# Reshaping a nanobody against 6-carboxy-5,6,7,8-tetrahydropterin synthase

The starting design is a 117-residue nanobody that sits against loops and helices of 6-carboxy-5,6,7,8-tetrahydropterin synthase from Pseudomonadota. All structures and binding effects here are computed, so experiments might show something different.

Target: MITLSKTFTIEAAHYLPERPNPHGHSYEVEVWVKGDENSDYVIGEAKFDQKASAVVSQLDHRVLNDVIPVPTTENIARWIWNNLESELSLFKVVVRRPTIKMACEYYGGNYGIRGYAFTQPK

Starting nanobody: EVQLVESGGGLVQPGGSLRLSCAASGGTSSSIVDGWFRQAPGKEREFVAAIIASRGRTAYADSVKGRFTISADNSKNTAYLQMNSLKPEDTAVYYCAKGNDVKWIDWGQGTLVTVSS

Computed backbone of the complex, before any changes:
Amino acid sequence: MITLSKTFTIEAAHYLPERPNPHGHSYEVEVWVKGDENSDYVIGEAKFDQKASAVVSQLDHRVLNDVIPVPTTENIARWIWNNLESELSLFKVVVRRPTIKMACEYYGGNYGIRGYAFTQPK
Amino acid sequence: EVQLVESGGGLVQPGGSLRLSCAASGGTSSSIVDGWFRQAPGKEREFVAAIIASRGRTAYADSVKGRFTISADNSKNTAYLQMNSLKPEDTAVYYCAKGNDVKWIDWGQGTLVTVSS
């Protein structure tokens, strides 16, 4: 298995149930795609950038609660995965919080998308 | 498909109160989060409040914290927004929404709240 990744920076705020005040953060987002190890390349750079940036940029300069009801680092990763999986052969999504040196790596799964799976975008 | 209908909007004086309701009809939703949003003229829609009733958890935007209270009555499939100490800046169309942890799924059509002398 061969993988290729692209990294983005976003600036966003969120309100979480456990925290009374908004938190504005810099996030580093990595999108990792997989390909056939027998291929000359995984995906064209322009196509990868276009697809990944079109989704990740929707979170930039936002109050994340506008799009993600519970905007934890984990759910940000899940949201990005859910919005890219039909366009890219994803390996993982990484959401990093550099100021506190914390990251979430999401490899896909059954959790956090149950409502999404039954209620397709209109 | 679940349909959400807001009610309780209207005209109110500054310092007054209103209670908005969001009733769900037309099916059963797998949603775990109820939310309220608002959109003032010429502005983007913004988050106001959310509740995860099964987890006993709420979140509020700073602009409404301490004045607005979100609640839910699962037996009536209804969410509420109690709005106290209303200000002219609270004038907007208020929308309810239902979602899971990751995505807002269903949206209401909106109810107008006008705070004016």

Numbering runs sequentially along each chain, without an antibody scheme. In the binder's framework, F47, A61 and D62 gather around target Y15, while F37 and F47 meet target D66. CDR1's V33 rests on target P69. In CDR2, A59 touches target Y15, and R57 lies against target P17 and forms a salt bridge with target E18. In CDR3, D101 pairs backbones with target V70, V102 sits against target N75, R78 and W79, and W104 covers target V67 and P69.

## I52→V and W104→S

Would these replacements help or hurt the predicted interaction?

Result: Hurt, severely. Binder I52 only grazes target V70, whereas W104 adds a hydrogen bond with the target N65 backbone to its packing. The variant has no reliable pose. Losing the large ring is the likelier cause, though neither replacement is tested alone.

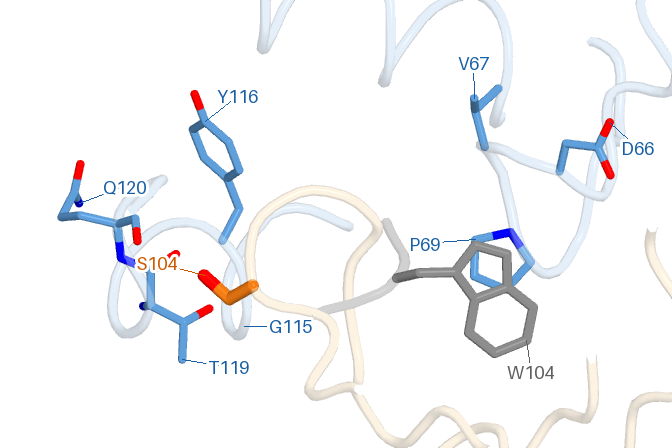
W104→S overlaid on the earlier pose near target V67 and P69, with the old side chain gray, the new one orange and target residues blue. Here and below, any dashes link polar atoms that lie close in one sampled model; the discussion ignores those that don't recur across predictions.

## S30→T and N100→R

Is modelled binding preserved, improved or reduced following this pair?

Result: Greatly reduced. Binder S30 and N100 both brush target G115, and N100 also skims target P69 and G112. Such light contacts do not explain why the variant cannot be placed confidently, though arginine may need too much room.

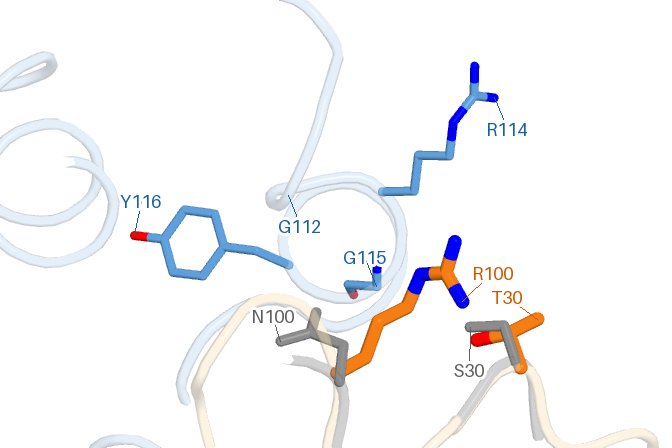
N100→R and S30→T overlaid on the earlier pose near target G112, R114, G115 and Y116.

## S30→N and D101→E

Can these replacements be regarded as beneficial for engaging the target?

Result: Yes, they are predicted to be beneficial, and this variant becomes the running best. Binder position 30 trades a faint touch on target G115 for one on F118. Binder E101 keeps the backbone hydrogen bond to target V70, and its packing moves from target N75 to V70. These small shifts do not clearly explain the gain.

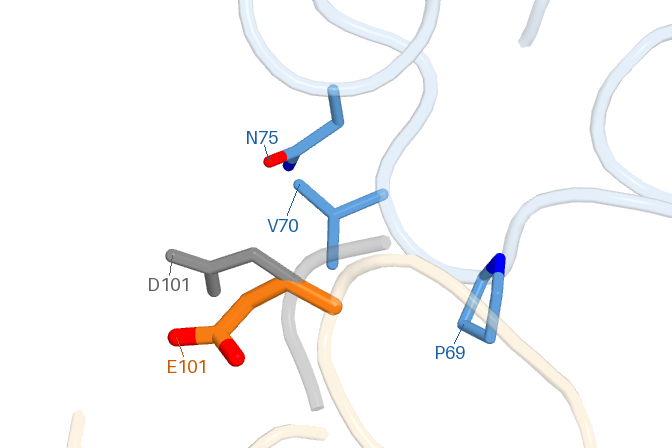
D101→E beside target P69, V70 and N75.

## A59→V

Would valine here help or hurt the modelled interaction?

Result: Help, and V59 is carried forward. Binder A59 reaches only target Y15, while valine also meets target P17. Its extra methyl groups plausibly fill space between these two rings. Elsewhere, binder V102 gains contact with target G112.

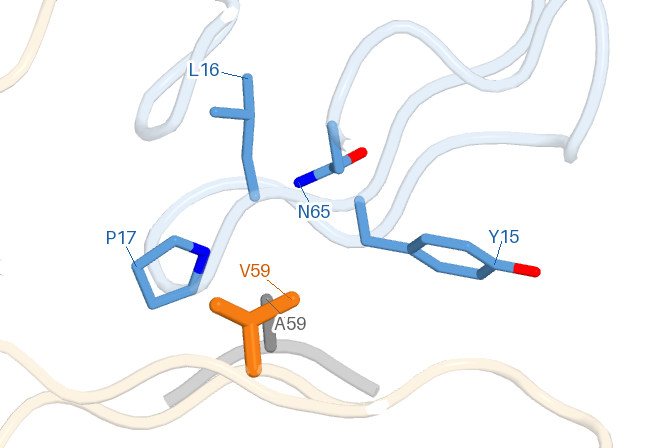
A59→V among target Y15, L16, P17 and N65.

## V102→D and W104→V

Is predicted binding preserved, improved or reduced after these CDR3 replacements?

Result: Sharply reduced. Binder V102 lies against target N75, R78, W79, Y111 and G112, and W104 spans target N65, V67 and P69. The variant finds no dependable pose. Aspartate is probably costly to bury, and valine cannot supply tryptophan's breadth or side-chain hydrogen bond.

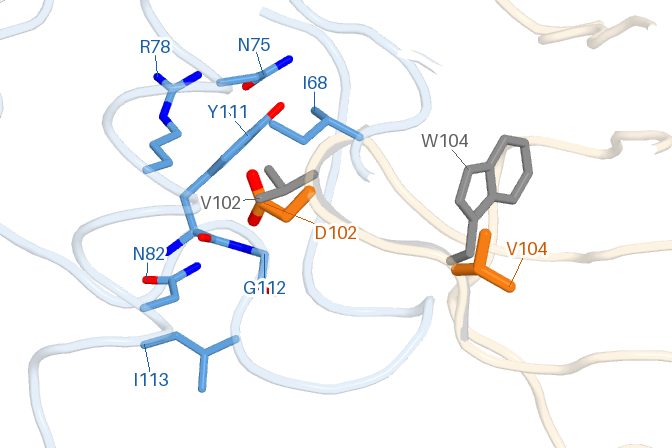
V102→D and W104→V overlaid on the earlier pose near target I68, N75, R78 and Y111.

## I105→V and D106→F

Can this pair be considered beneficial for binding?

Result: No, it is predicted to be detrimental. Binder I105 leans on target G115 and Y116, and D106 hydrogen-bonds to that tyrosine. Neither new residue holds a steady contact. Binder S31 and K98 also lose target Y116, and V102 loses target G112, suggesting that this whole edge loosens.

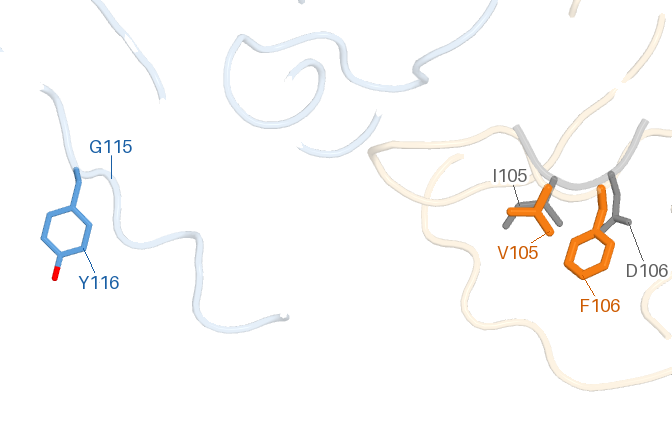
I105→V and D106→F beside target G115 and Y116.

## E101→D

Would restoring aspartate help or hurt the predicted interaction?

Result: Neither, really, so E101 stays. Aspartate keeps the backbone bond and packing with target V70 and adds hydrogen bonds to target N75 and Y111. These bring no evident gain, perhaps because they merely replace bonds to water.

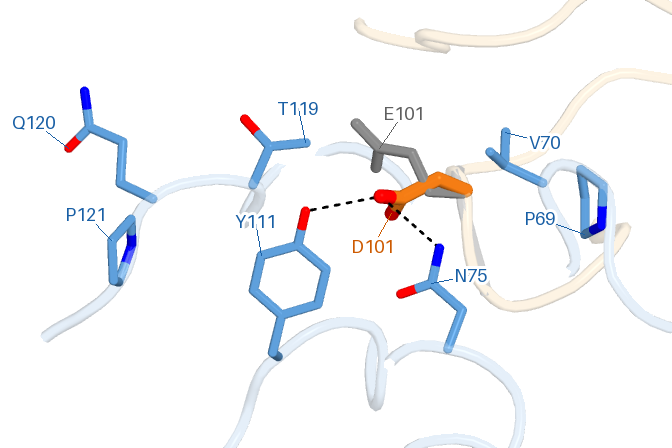
E101→D near target V70, N75 and Y111.

## N30→S

Is computed binding preserved, improved or reduced when serine returns?

Result: Preserved, and N30 stays. Binder N30 rests on target Y116, whereas serine only skims target Y116 and T119. Binder E101 gains a hydrogen bond to target Y111. In this background, either half of the earlier S30→N and D101→E pair can be undone with little effect.

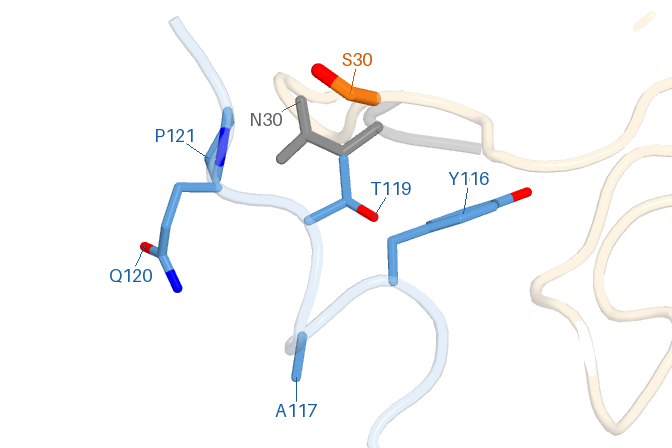
N30→S near target Y116, A117 and T119.

## E101→M

Can methionine be regarded as beneficial here?

Result: No, it is predicted to be inconsequential and is not kept. Binder M101 retains the backbone bond and packing with target V70 and also reaches target Y111. Since glutamate, aspartate and methionine fare alike, the shared backbone bond probably matters more than charge.

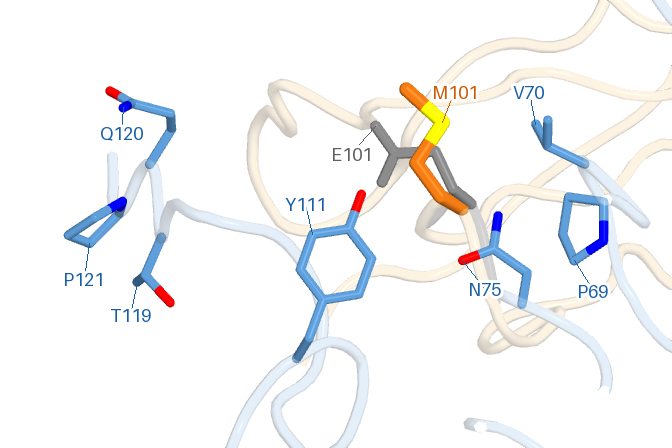
E101→M near target V70, N75 and Y111.

## V33→G and G99→R

Would this pair help or hurt modelled binding?

Result: Hurt, badly. Binder V33 rests on target P69, and G99 lightly touches target Y116. The variant has no trustworthy pose. Glycine removes a nonpolar contact, while arginine may crowd CDR3 or restrict its backbone, so either could be responsible.

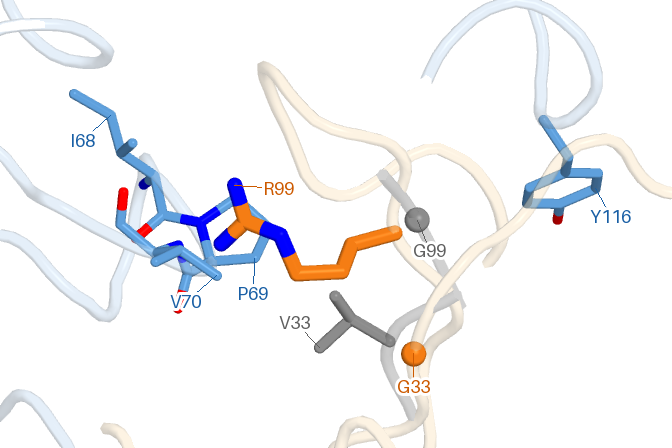
G99→R and V33→G overlaid on the earlier pose near target P69, V70 and Y116.

## R57→Y and K103→T

Is predicted binding preserved, improved or reduced following these replacements?

Result: Improved, and both join the running best. Binder Y57 keeps arginine's contact with target P17 and adds target V70. Binder T103 gives up lysine's hydrogen bond to the target I113 backbone and only brushes target V67, P69 and W79. Binder S31, K98 and I105 also lose contacts at target G115 or Y116. A ring bridging two nonpolar residues may outweigh these losses, but the credit belongs to the pair.

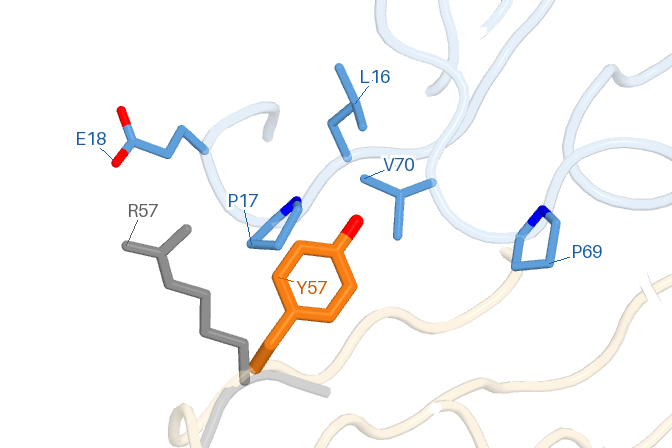
R57→Y among target P17, E18, P69 and V70.

## V102→W and T103→I

Can these larger side chains be regarded as beneficial?

Result: No, they are detrimental to predicted binding. Binder W102 still meets target N75 and R78 but loses W79, while I103 remains only lightly in touch with target V67 and P69. Tryptophan may be too bulky to settle where valine fits.

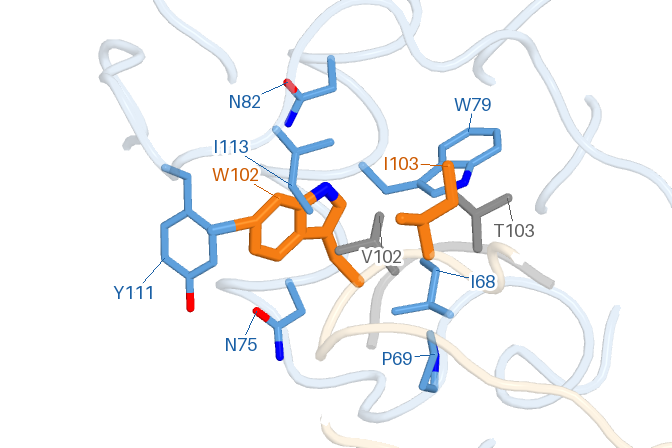
V102→W and T103→I near target P69, N75 and W79.

## V33→T and I52→Y

Would these replacements help or hurt the computed interaction?

Result: Hurt. Binder T33 still meets target P69, and Y52 turns a faint touch on target V70 into packing. Binder N100 gains target G112, but binder D62 loses target Y15. Threonine's hydroxyl may suit the proline poorly, or the new ring may shift the binder.

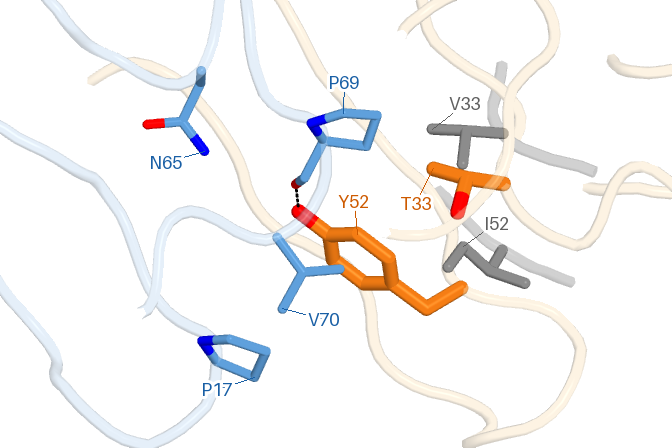
I52→Y and V33→T near target P17, P69 and V70.

## Y57→L and E101→L

Is modelled binding preserved, improved or reduced with these leucines?

Result: Reduced. Binder L57 keeps target P17 but no longer reaches V70. Binder L101 retains its hold on target V70, adding contact with target Y111 and a backbone hydrogen bond to target N75. Given the tolerance at position 101, losing the tyrosine bridge seems the likelier cause.

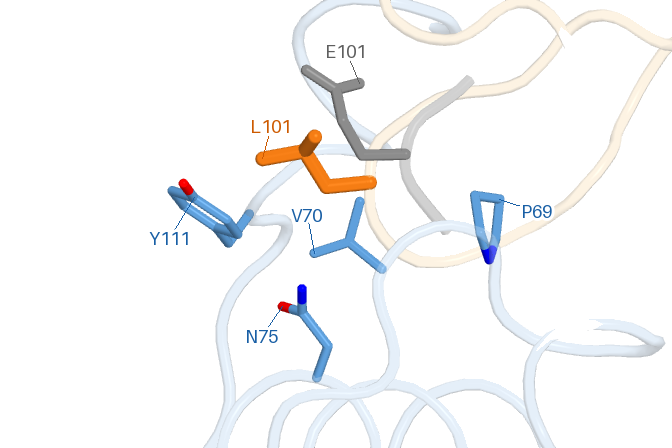
E101→L beside target V70, N75 and Y111.

## N30→G and N100→S

Can these smaller residues be considered beneficial?

Result: No, their predicted effect is negligible, and neither is kept. Binder position 30 now has no lasting target contact with either residue, and S100 grazes target P69 just as N100 does. There appears to be little to lose.

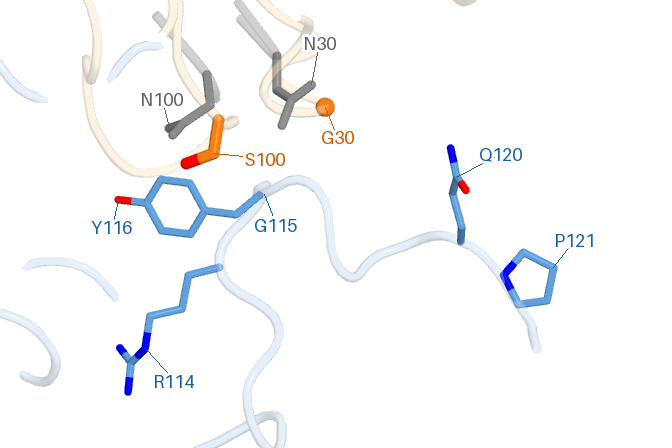
N100→S and N30→G near target R114, G115 and Y116.

## N30→D and T58→F

Would this pair help or hurt predicted binding?

Result: Neither, really, and the running best stands. Binder D30, like N30, makes no steady contact. Binder F58 only skims target P17, as threonine does, so the added ring apparently finds nothing more to cover.

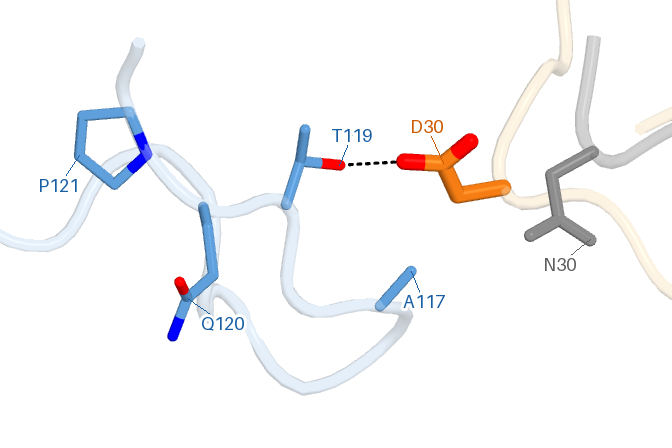
N30→D near target A117, T119, Q120 and P121.

## N100→W and V102→L

Is computed binding preserved, improved or reduced after these replacements?

Result: Reduced by a wide margin. Binder N100 brushes target P69, and V102 nestles against target N75, R78 and W79, but the variant cannot be placed reliably. Arginine and tryptophan at position 100 both accompany large losses while serine does not, suggesting a size limit. Leucine may also fit poorly.

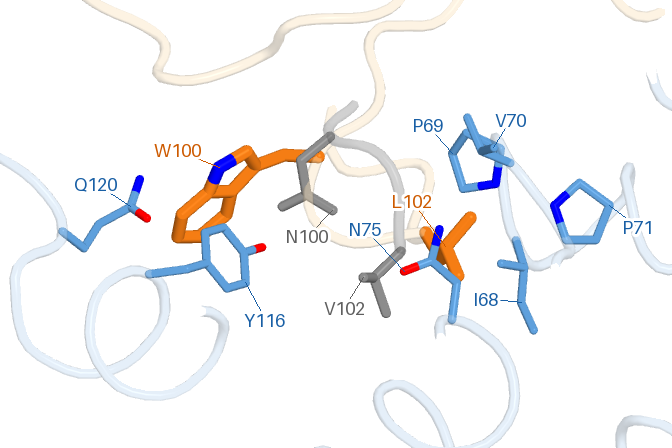
V102→L and N100→W overlaid on the earlier pose near target P69, V70 and N75.

## N30→M and V102→I

Can this pair be regarded as beneficial for engagement?

Result: No, it makes little predicted difference and is not adopted. Binder position 30 still lacks a steady contact. Binder I102 keeps target R78 and W79 but loses N75, and binder K65 loses its hydrogen bond to the target P20 backbone. Isoleucine branches like valine, which may explain why it is tolerated.

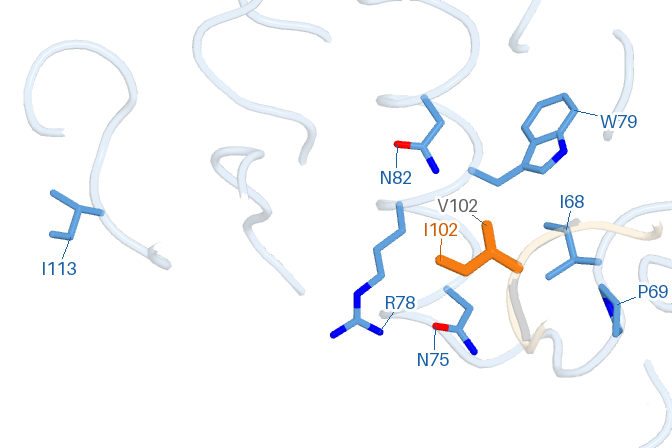
V102→I beside target N75, R78 and W79.

## Y57→E and V102→A

Would these replacements help or hurt the modelled interaction?

Result: Hurt, greatly. Binder E57 keeps target P17 but loses V70, and binder A102 keeps target N75 but loses R78 and W79. Thinning the packing at both sites probably accounts for the drop, though their shares cannot be separated.

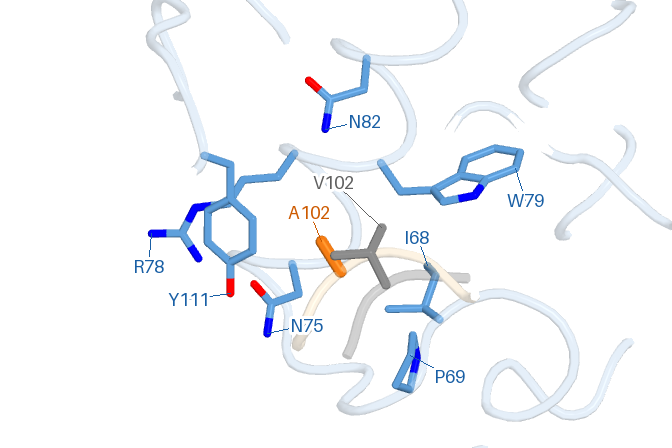
V102→A beside target N75, R78 and W79.

## The final design and what the target wants

The overall best carries S30→N, R57→Y, A59→V, D101→E and K103→T. It is predicted to bind far better than the start, with a confidently modelled interface.

Final nanobody: EVQLVESGGGLVQPGGSLRLSCAASGGTSNSIVDGWFRQAPGKEREFVAAIIASRGYTVYADSVKGRFTISADNSKNTAYLQMNSLKPEDTAVYYCAKGNEVTWIDWGQGTLVTVSS

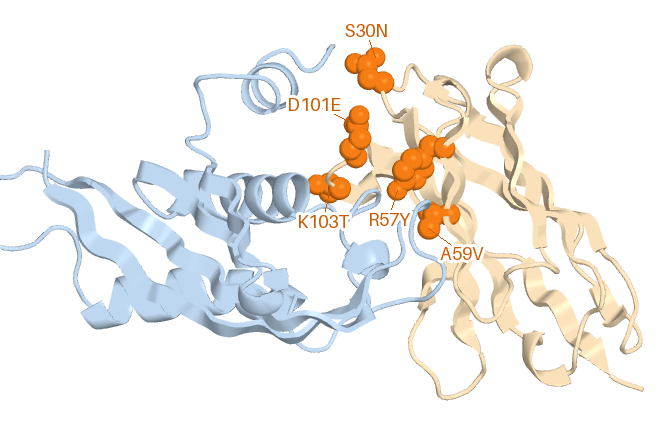
The final complex, with the target pale blue, the binder pale orange and side chains that differ from the start as orange spheres.

The predictions favor nonpolar coverage of target Y15 to P17 and P69 to V70. Binder V59, the only improvement made by a lone replacement, ends up against target Y15 and L16. Aromatic Y57, which arrives with T103, bridges target P17 and V70, and V33 covers target P69. Binder framework residues F37, F47, A61, D62 and K65 add contacts but are untested.

In CDR3, the predictions favor valine or isoleucine at 102 against the target's R78 and W79, tryptophan at 104, and a backbone bond from 101 to target V70, which several side chains allow. Binder position 30 is permissive.

The warnings come from paired replacements, so each is tentative. In the binder, the predictions argue against bulky residues at 99 and 100, charged, tiny or oversized residues at 102, glycine or threonine at 33, replacing I105 and D106 together, and giving up the ring at 57 or 104.